# Fitting a minibinder to a DNA methylase domain

The surface this binder covers is a patchwork of loops, flanked by a helix bearing oily and acidic side chains and a strand that contributes a tryptophan. It belongs to a DNA methylase N-4/N-6 domain-containing protein.

Target sequence: MKYNLVYADPPWRQTKGGLRKTRPNQEKELDYPTLSLEMIKEILKDYDSETLFLWTIDKFLFEAQTMAEELGYKLHARIIWDKENGIAPAFTIRYSHEYLLWFYKTPMNKIDKGMMGKFTTVIREKSTKHSKKPIKAYELIESLYPNLNKIELFARNRREGWDAWGNEIK

The starting minibinder, 82 residues long: NLLEILEKIVSLMKEKGFPKGFRKFRRIFRRVKKNSSDSSSFSSKDLSKFLKIAEEVAEKADKEDRKEFIRLIFAFFQELRR

The binder meets the target mainly through its fourth helix, with help from its third. All structures and binding outcomes here are computational estimates, and none has been measured. Each round changes the reference, meaning the best design so far, and its changes carry forward only if the prediction improves.

## The fourth helix and its neighbours

Problem: Is the interaction with the target likely to be reinforced by S39G, S48M and R81E?

Solution: No, it is likely left as is. Binder Met48 gains contact with target Tyr32 and Pro33, and R81E removes a positive charge near target Arg156, while binder position 39 stays unengaged. The contacts look helpful and do not explain the tie.

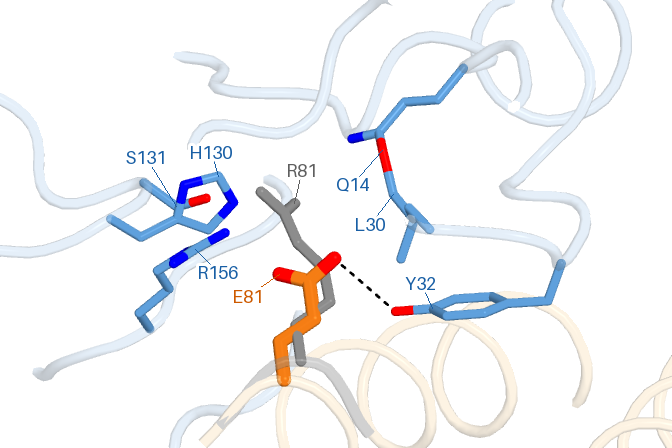
R81E near target Ser131 and Arg156, with the old side chain in gray, the new one in orange and target residues in blue. Each close-up shows one of several predicted models, with close polar atoms joined by dashes; the text counts only contacts that most of the models share.

Problem: How would binding shift if the binder took on E55L and F74L?

Solution: It would likely weaken. Binder Phe74 lies against target Pro11, Phe154, Arg156, Gly166 and Asn167, whereas leucine reaches only Phe154 and Trp165. E55L gives up a salt bridge to target Arg13, though binder Glu59 takes it over as the pose moves. The smaller side chain at 74 may be part of the cost.

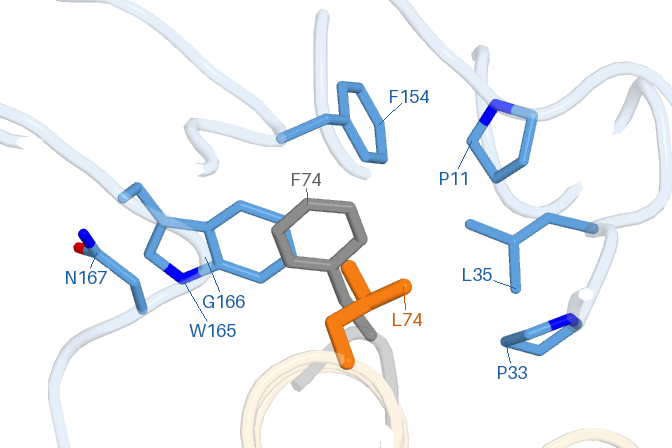
F74L among target Pro11, Phe154 and Trp165.

Problem: Does the variant with S40Q and I70V lose affinity for the target?

Solution: Yes, predicted affinity falls. Binder Gln40 only grazes the target. Binder Val70 keeps isoleucine's target partners, Leu35, Met39 and Ile43, but the binder repositions and its Lys67 loses polar bonds to target Asp46 and Tyr47. Isoleucine's extra carbon may help seat the helix.

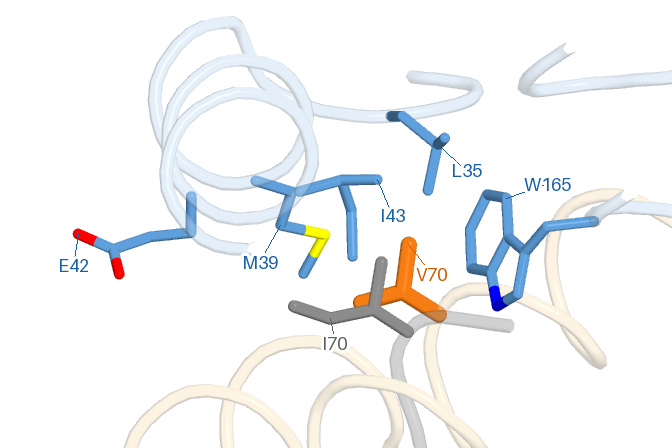
I70V beside target Leu35, Met39 and Ile43.

## Around target Trp165

Problem: Are F42Y, R71H and Q78L likely to reinforce the interaction?

Solution: No, they likely undermine it severely. Binder His71 retains arginine's hydrogen bond to the backbone of target Gly166, and binder Tyr42 makes no lasting contact. However, Q78L removes a hydrogen bond to target Arg156, and in the altered pose binder Lys67 leaves target Tyr47 and Trp165. These losses may add up.

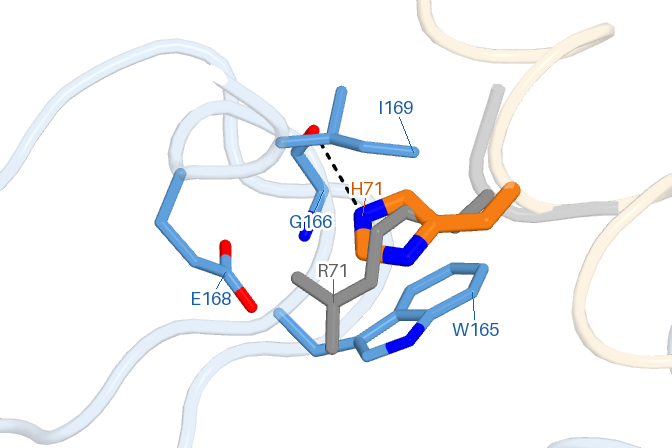
R71H with target Trp165, Gly166 and Ile169.

Problem: How would binding respond to R71Y and L80M?

Solution: It would likely weaken sharply. In the reference, binder Arg71 rests on target Trp165 and bonds to the Gly166 backbone, while binder Leu80 skims target Tyr32. A rigid ring may fit poorly where flexible arginine lies, but the variant cannot be placed reliably, so its contacts are unknown.

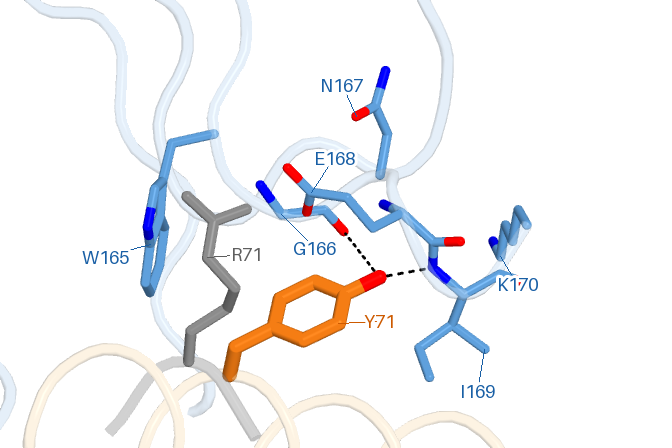
R71Y near target Trp165, Gly166 and Asn167.

Problem: Does the binder lose affinity with S40N and K67R?

Solution: No, affinity is predicted to hold, and the reference stays. Like lysine, binder Arg67 pairs with target Asp46 and leans on Tyr47 and Trp165, although the hydrogen bond to Tyr47 disappears. Binder Asn40 stays off the interface. Either long, positive side chain seems acceptable at 67.

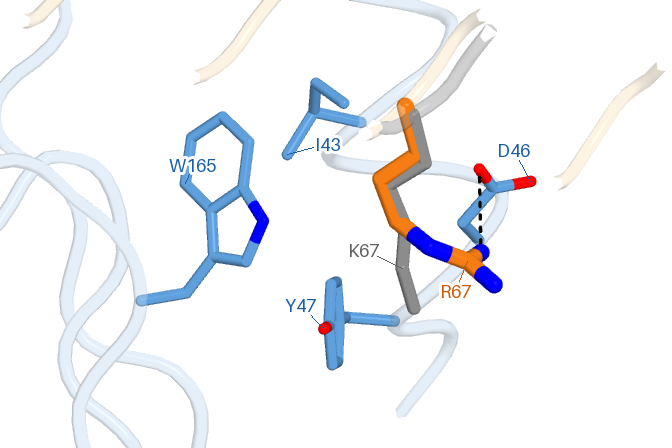
K67R beside target Asp46, Tyr47 and Trp165.

## The loops at target Pro11 and Pro33

Problem: Is the interaction likely to be reinforced by E55T and F74R?

Solution: No, it is likely much weaker, and no dependable bound arrangement emerges. E55T removes the acid that pairs with target Arg13. F74R puts a positive charge where a ring meets target Pro11, Phe154 and Arg156, plausibly disrupting nonpolar packing and repelling that arginine.

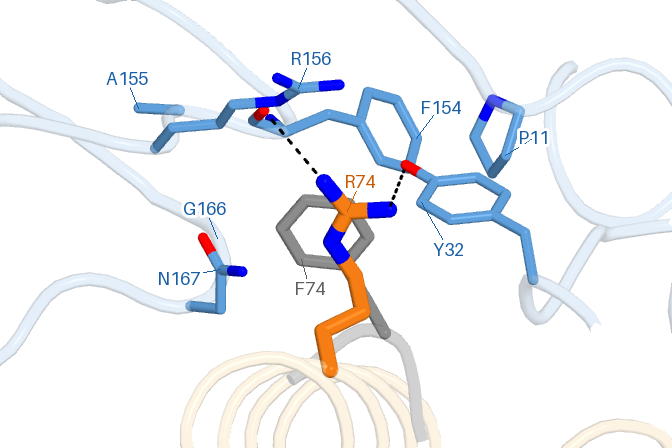
F74R among target Pro11, Phe154 and Arg156.

Problem: How would binding shift with S48M and F77I?

Solution: It would probably strengthen, and this becomes the reference. Binder Phe77 touches target Tyr32 and Thr34, whereas isoleucine settles against Pro33, Thr34 and Leu35. The pose adjusts, with binder Met48 and Leu80 meeting target Pro33 and binder Arg81 bonding to its backbone. Since S48M also appears in the first round's tie, a better fit at 77 is a tempting explanation, but neither change is tested alone.

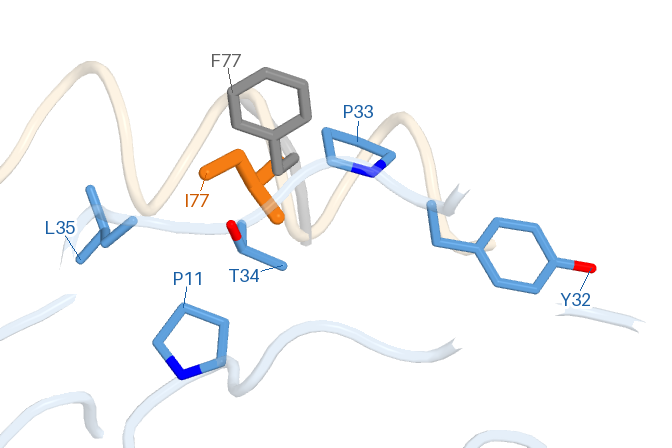
F77I against target Pro33, Thr34 and Leu35.

## The target helix and the patch beside it

Problem: Does the variant carrying K8Y and K67L lose affinity?

Solution: Yes, the predicted loss is large. Binder Lys8 forms a salt bridge with target Glu168, while tyrosine finds no stable partner. Binder Leu67 lies against target Glu42 and Asp46, without lysine's salt bridge to Asp46 or its contacts with Tyr47 and Trp165. Leaving these acids without their lysine partners is probably costly.

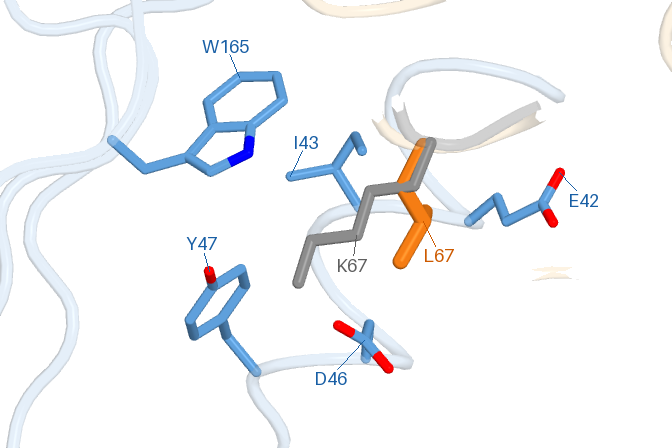
K67L near target Glu42, Asp46 and Tyr47.

Problem: Are E59A and F74R likely to reinforce the interaction?

Solution: No, they likely undermine it badly, leaving the binder's placement uncertain. Binder Glu59 only brushes target Met39 in the reference, so suspicion falls on replacing the well-packed binder Phe74. Both rounds containing F74R fare alike despite different companion changes.

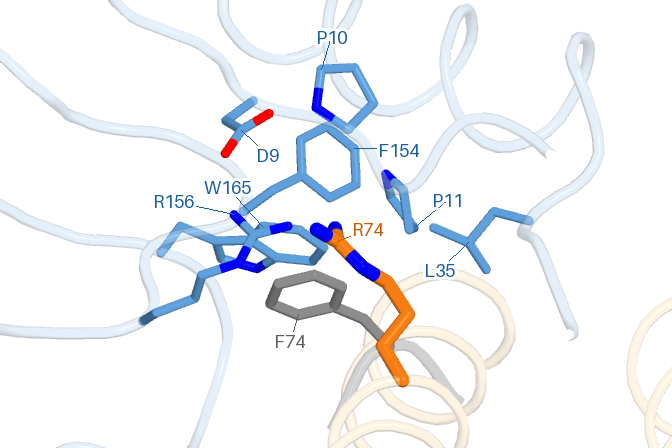
F74R, laid onto the earlier design's pose, near target Pro11, Phe154 and Arg156.

Problem: What would happen to binding with F74L and Q78L?

Solution: It would likely weaken. Binder Leu74 keeps target Pro11, Phe154 and Gly166 and adds Leu35, but no longer reaches Arg156 or Asn167. Binder Leu78 does touch those residues, where glutamine touches only Arg156, yet this apparently fails to compensate. A broad aromatic ring may fill the patch better.

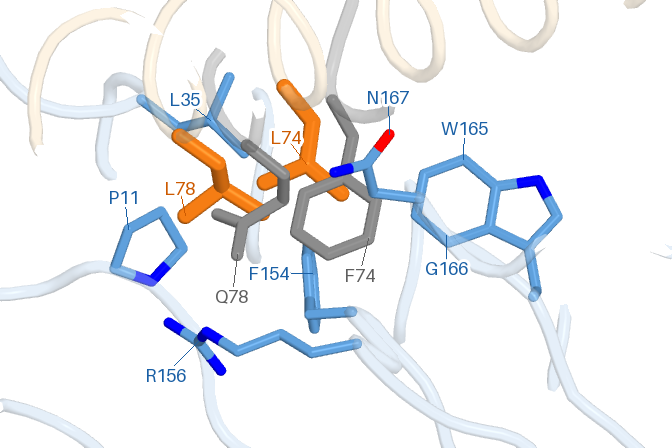
F74L and Q78L with target Phe154, Arg156 and Asn167.

Problem: Does the binder lose affinity with E55F, A58M and I70Q?

Solution: Yes, a steep drop is predicted, with no trustworthy pose to inspect. In the reference, all three binder positions lie near target Met39, and binder Ile70 also meets target Leu35 and Ile43. Polar glutamine probably suits that oily patch poorly, and the larger side chains at 55 and 58 may crowd it.

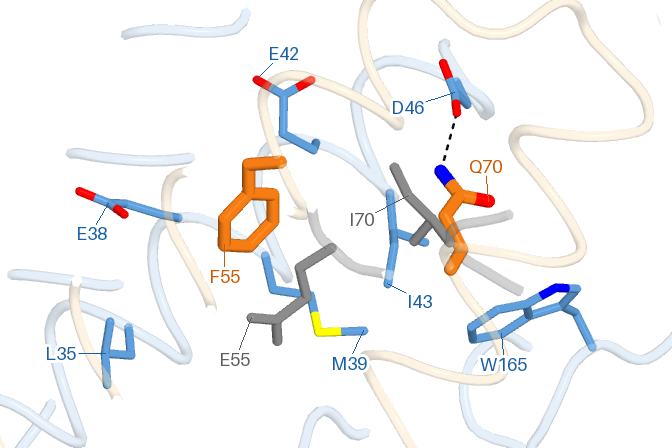
I70Q and E55F around target Leu35, Met39 and Ile43.

Problem: Is the interaction likely to be reinforced by S41E, I73M and A75M?

Solution: Yes, it is likely reinforced, and all three changes join the reference. Binder Met73 keeps isoleucine's contact with target Leu35 and extends to Met39. Binder Met75 touches target Asn167 as alanine does, and binder Glu41 has no regular partner. Methionine's flexible reach may improve packing, though the credit cannot be divided.

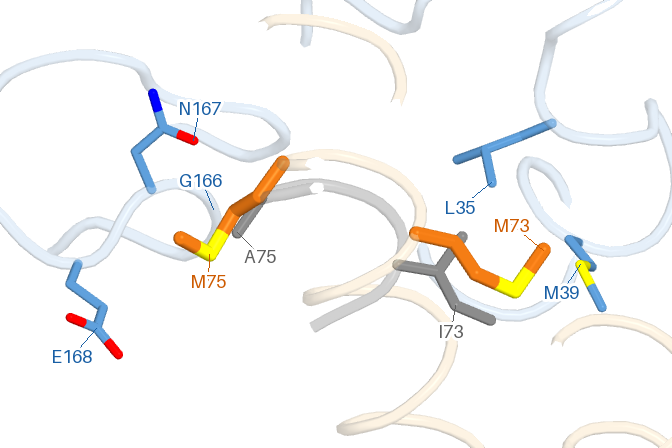
A75M and I73M with target Leu35, Met39 and Asn167.

## The rims of the interface

Problem: How would binding shift if the binder took on L51E and L80F?

Solution: It would likely weaken greatly. Binder Leu51 covers target Tyr32 and Pro33, while glutamate hardly engages the target. Binder Phe80 keeps target Pro33 and trades Leu19 for Tyr32. Binder Leu47 moves onto the same loop, but binder Met73 loses target Leu35. A charge may be unwelcome beside these rings, or the extra bulk at 80 may disturb the fit.

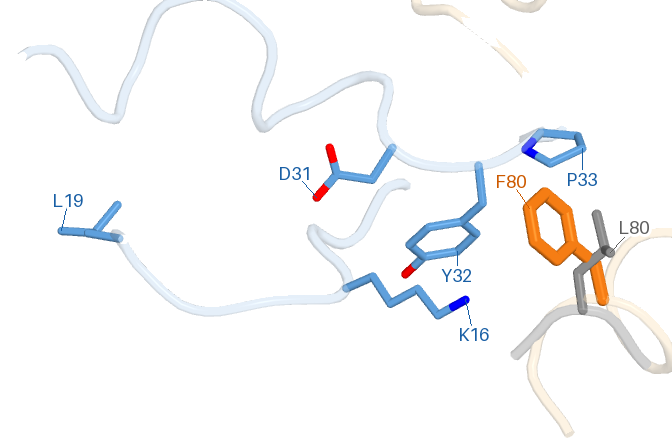
L80F near target Leu19, Tyr32 and Pro33.

Problem: Does the variant with L51V and K63R lose affinity?

Solution: No, modelled affinity is preserved, and the reference is unchanged. Binder Val51 keeps target Pro33 but lets go of Tyr32. Binder Arg63 maintains the salt bridge to target Asp46, although binder Lys67 loses its own. Keeping 51 nonpolar and 63 positive appears sufficient here.

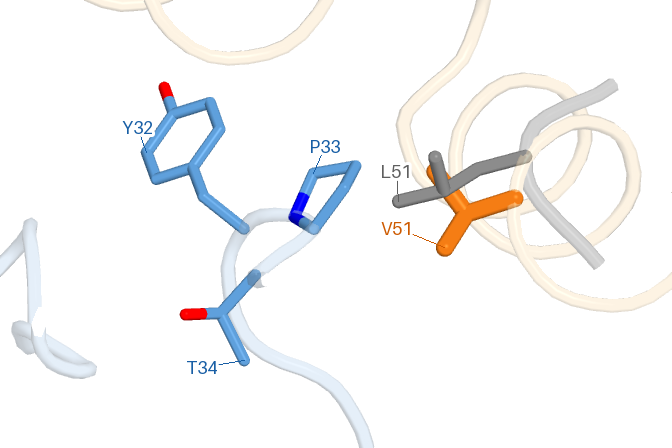
L51V beside target Tyr32, Pro33 and Thr34.

Problem: Are E55F, A58L and R66L likely to reinforce the interaction?

Solution: No, they likely undermine it. Binder Phe55 still touches target Met39 but lacks glutamate's hydrogen bond to Tyr32. Binder Leu66 still touches target Glu42 but cannot form arginine's salt bridge. The pose moves, and binder Leu58 finds no lasting contact. The added nonpolar surface seems not to repay the lost polar bonds.

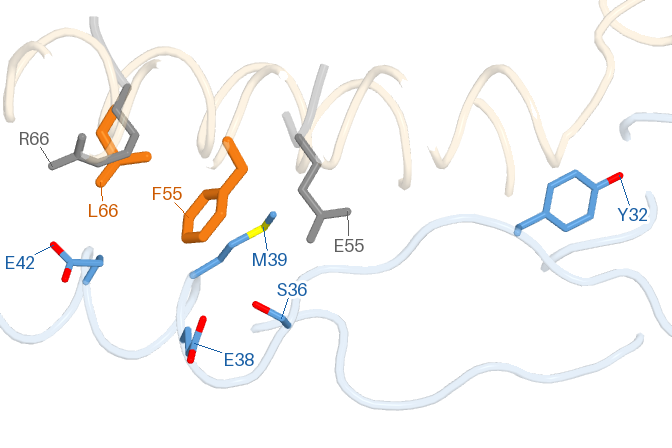
E55F and R66L with target Tyr32, Met39 and Glu42.

Problem: How would binding respond to R66K, K67L and R81E?

Solution: It would likely become far weaker. Binder positions 66 and 67 lose their salt bridges to target Glu42 and Asp46, even though 66 stays positive. Binder Glu81 makes only glancing contacts, where arginine bonds to the backbone of target Trp12 and Pro33. R81E appears tolerated in the first round, before those bonds exist, so its cost may depend on the pose.

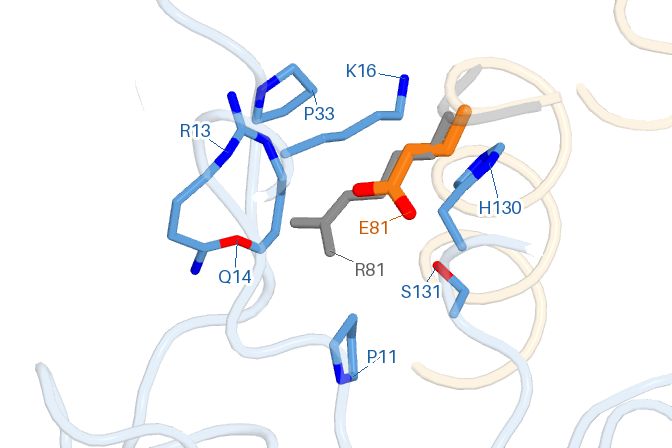
R81E near target Pro11, Gln14 and Pro33.

Problem: Does the variant with L51F and L80I lose affinity?

Solution: No, it gains predicted affinity and becomes the reference. Binder Phe51 covers target Pro33 and Thr34 in place of leucine's Tyr32 and Pro33. Binder Ile80 keeps target Pro33 while leaving Leu19, and binder Ile77 now reaches target Pro11. Some packing is lost elsewhere, so the gain may reflect a closer match of shapes around the loop.

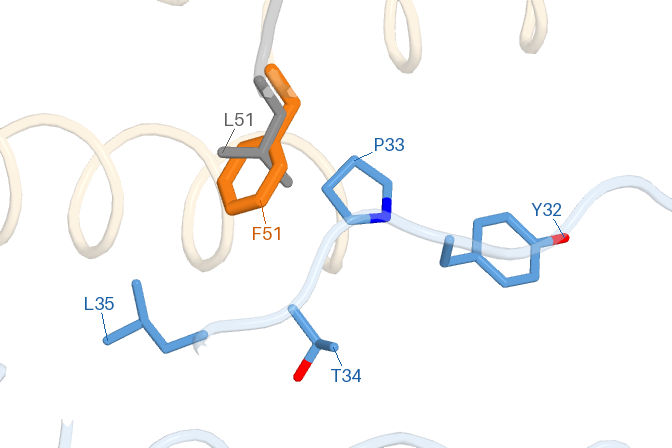
L51F against target Tyr32, Pro33 and Thr34.

## The whole interface

The best design carries S41E, S48M, L51F, I73M, A75M, F77I and L80I. It is predicted to bind far better than the starting design, with a confidently modelled interface.

Its sequence: NLLEILEKIVSLMKEKGFPKGFRKFRRIFRRVKKNSSDSSEFSSKDLMKFFKIAEEVAEKADKEDRKEFIRLMFMFIQEIRR

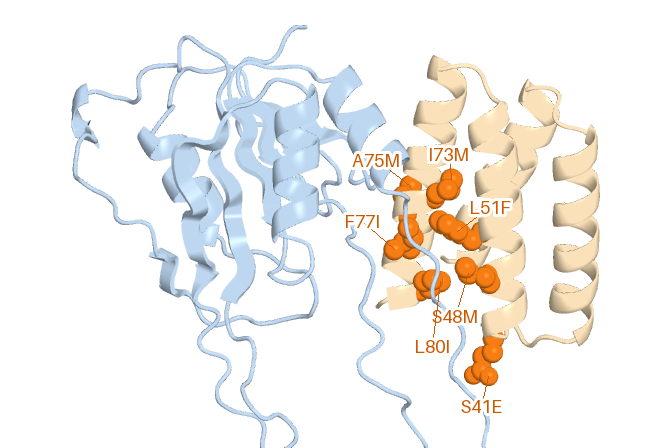
The final complex, with the target in pale blue, the binder in pale orange and side chains that differ from the start as orange spheres.

The predictions favor a nonpolar core along the binder's fourth helix. Ile70 and Met73 cover target Leu35 and Met39, aromatic Phe74 spans target Pro11 and Phe154, and branched Ile77 fits the target loop from Pro33 to Leu35. Binder Met48, Phe51 and Ile80 surround target Pro33 with further nonpolar surface.

Around that core, they favor long, positive side chains facing the target's acids: binder Lys8 for Glu168, Arg66 for Glu42, and lysine or arginine at 63 and 67 for Asp46. They also favor keeping binder Arg71 and Arg81 for hydrogen bonds to the target backbone, and Gln78 for its bond to target Arg156.

Because changes always come in groups, advice on any single position is an inference. With that caution, the predictions argue against shrinking binder positions 70 or 74, putting polar or charged groups at 51, 70 or 74, placing rings at 71, and trading the positive side chains at 66 and 67 for leucine.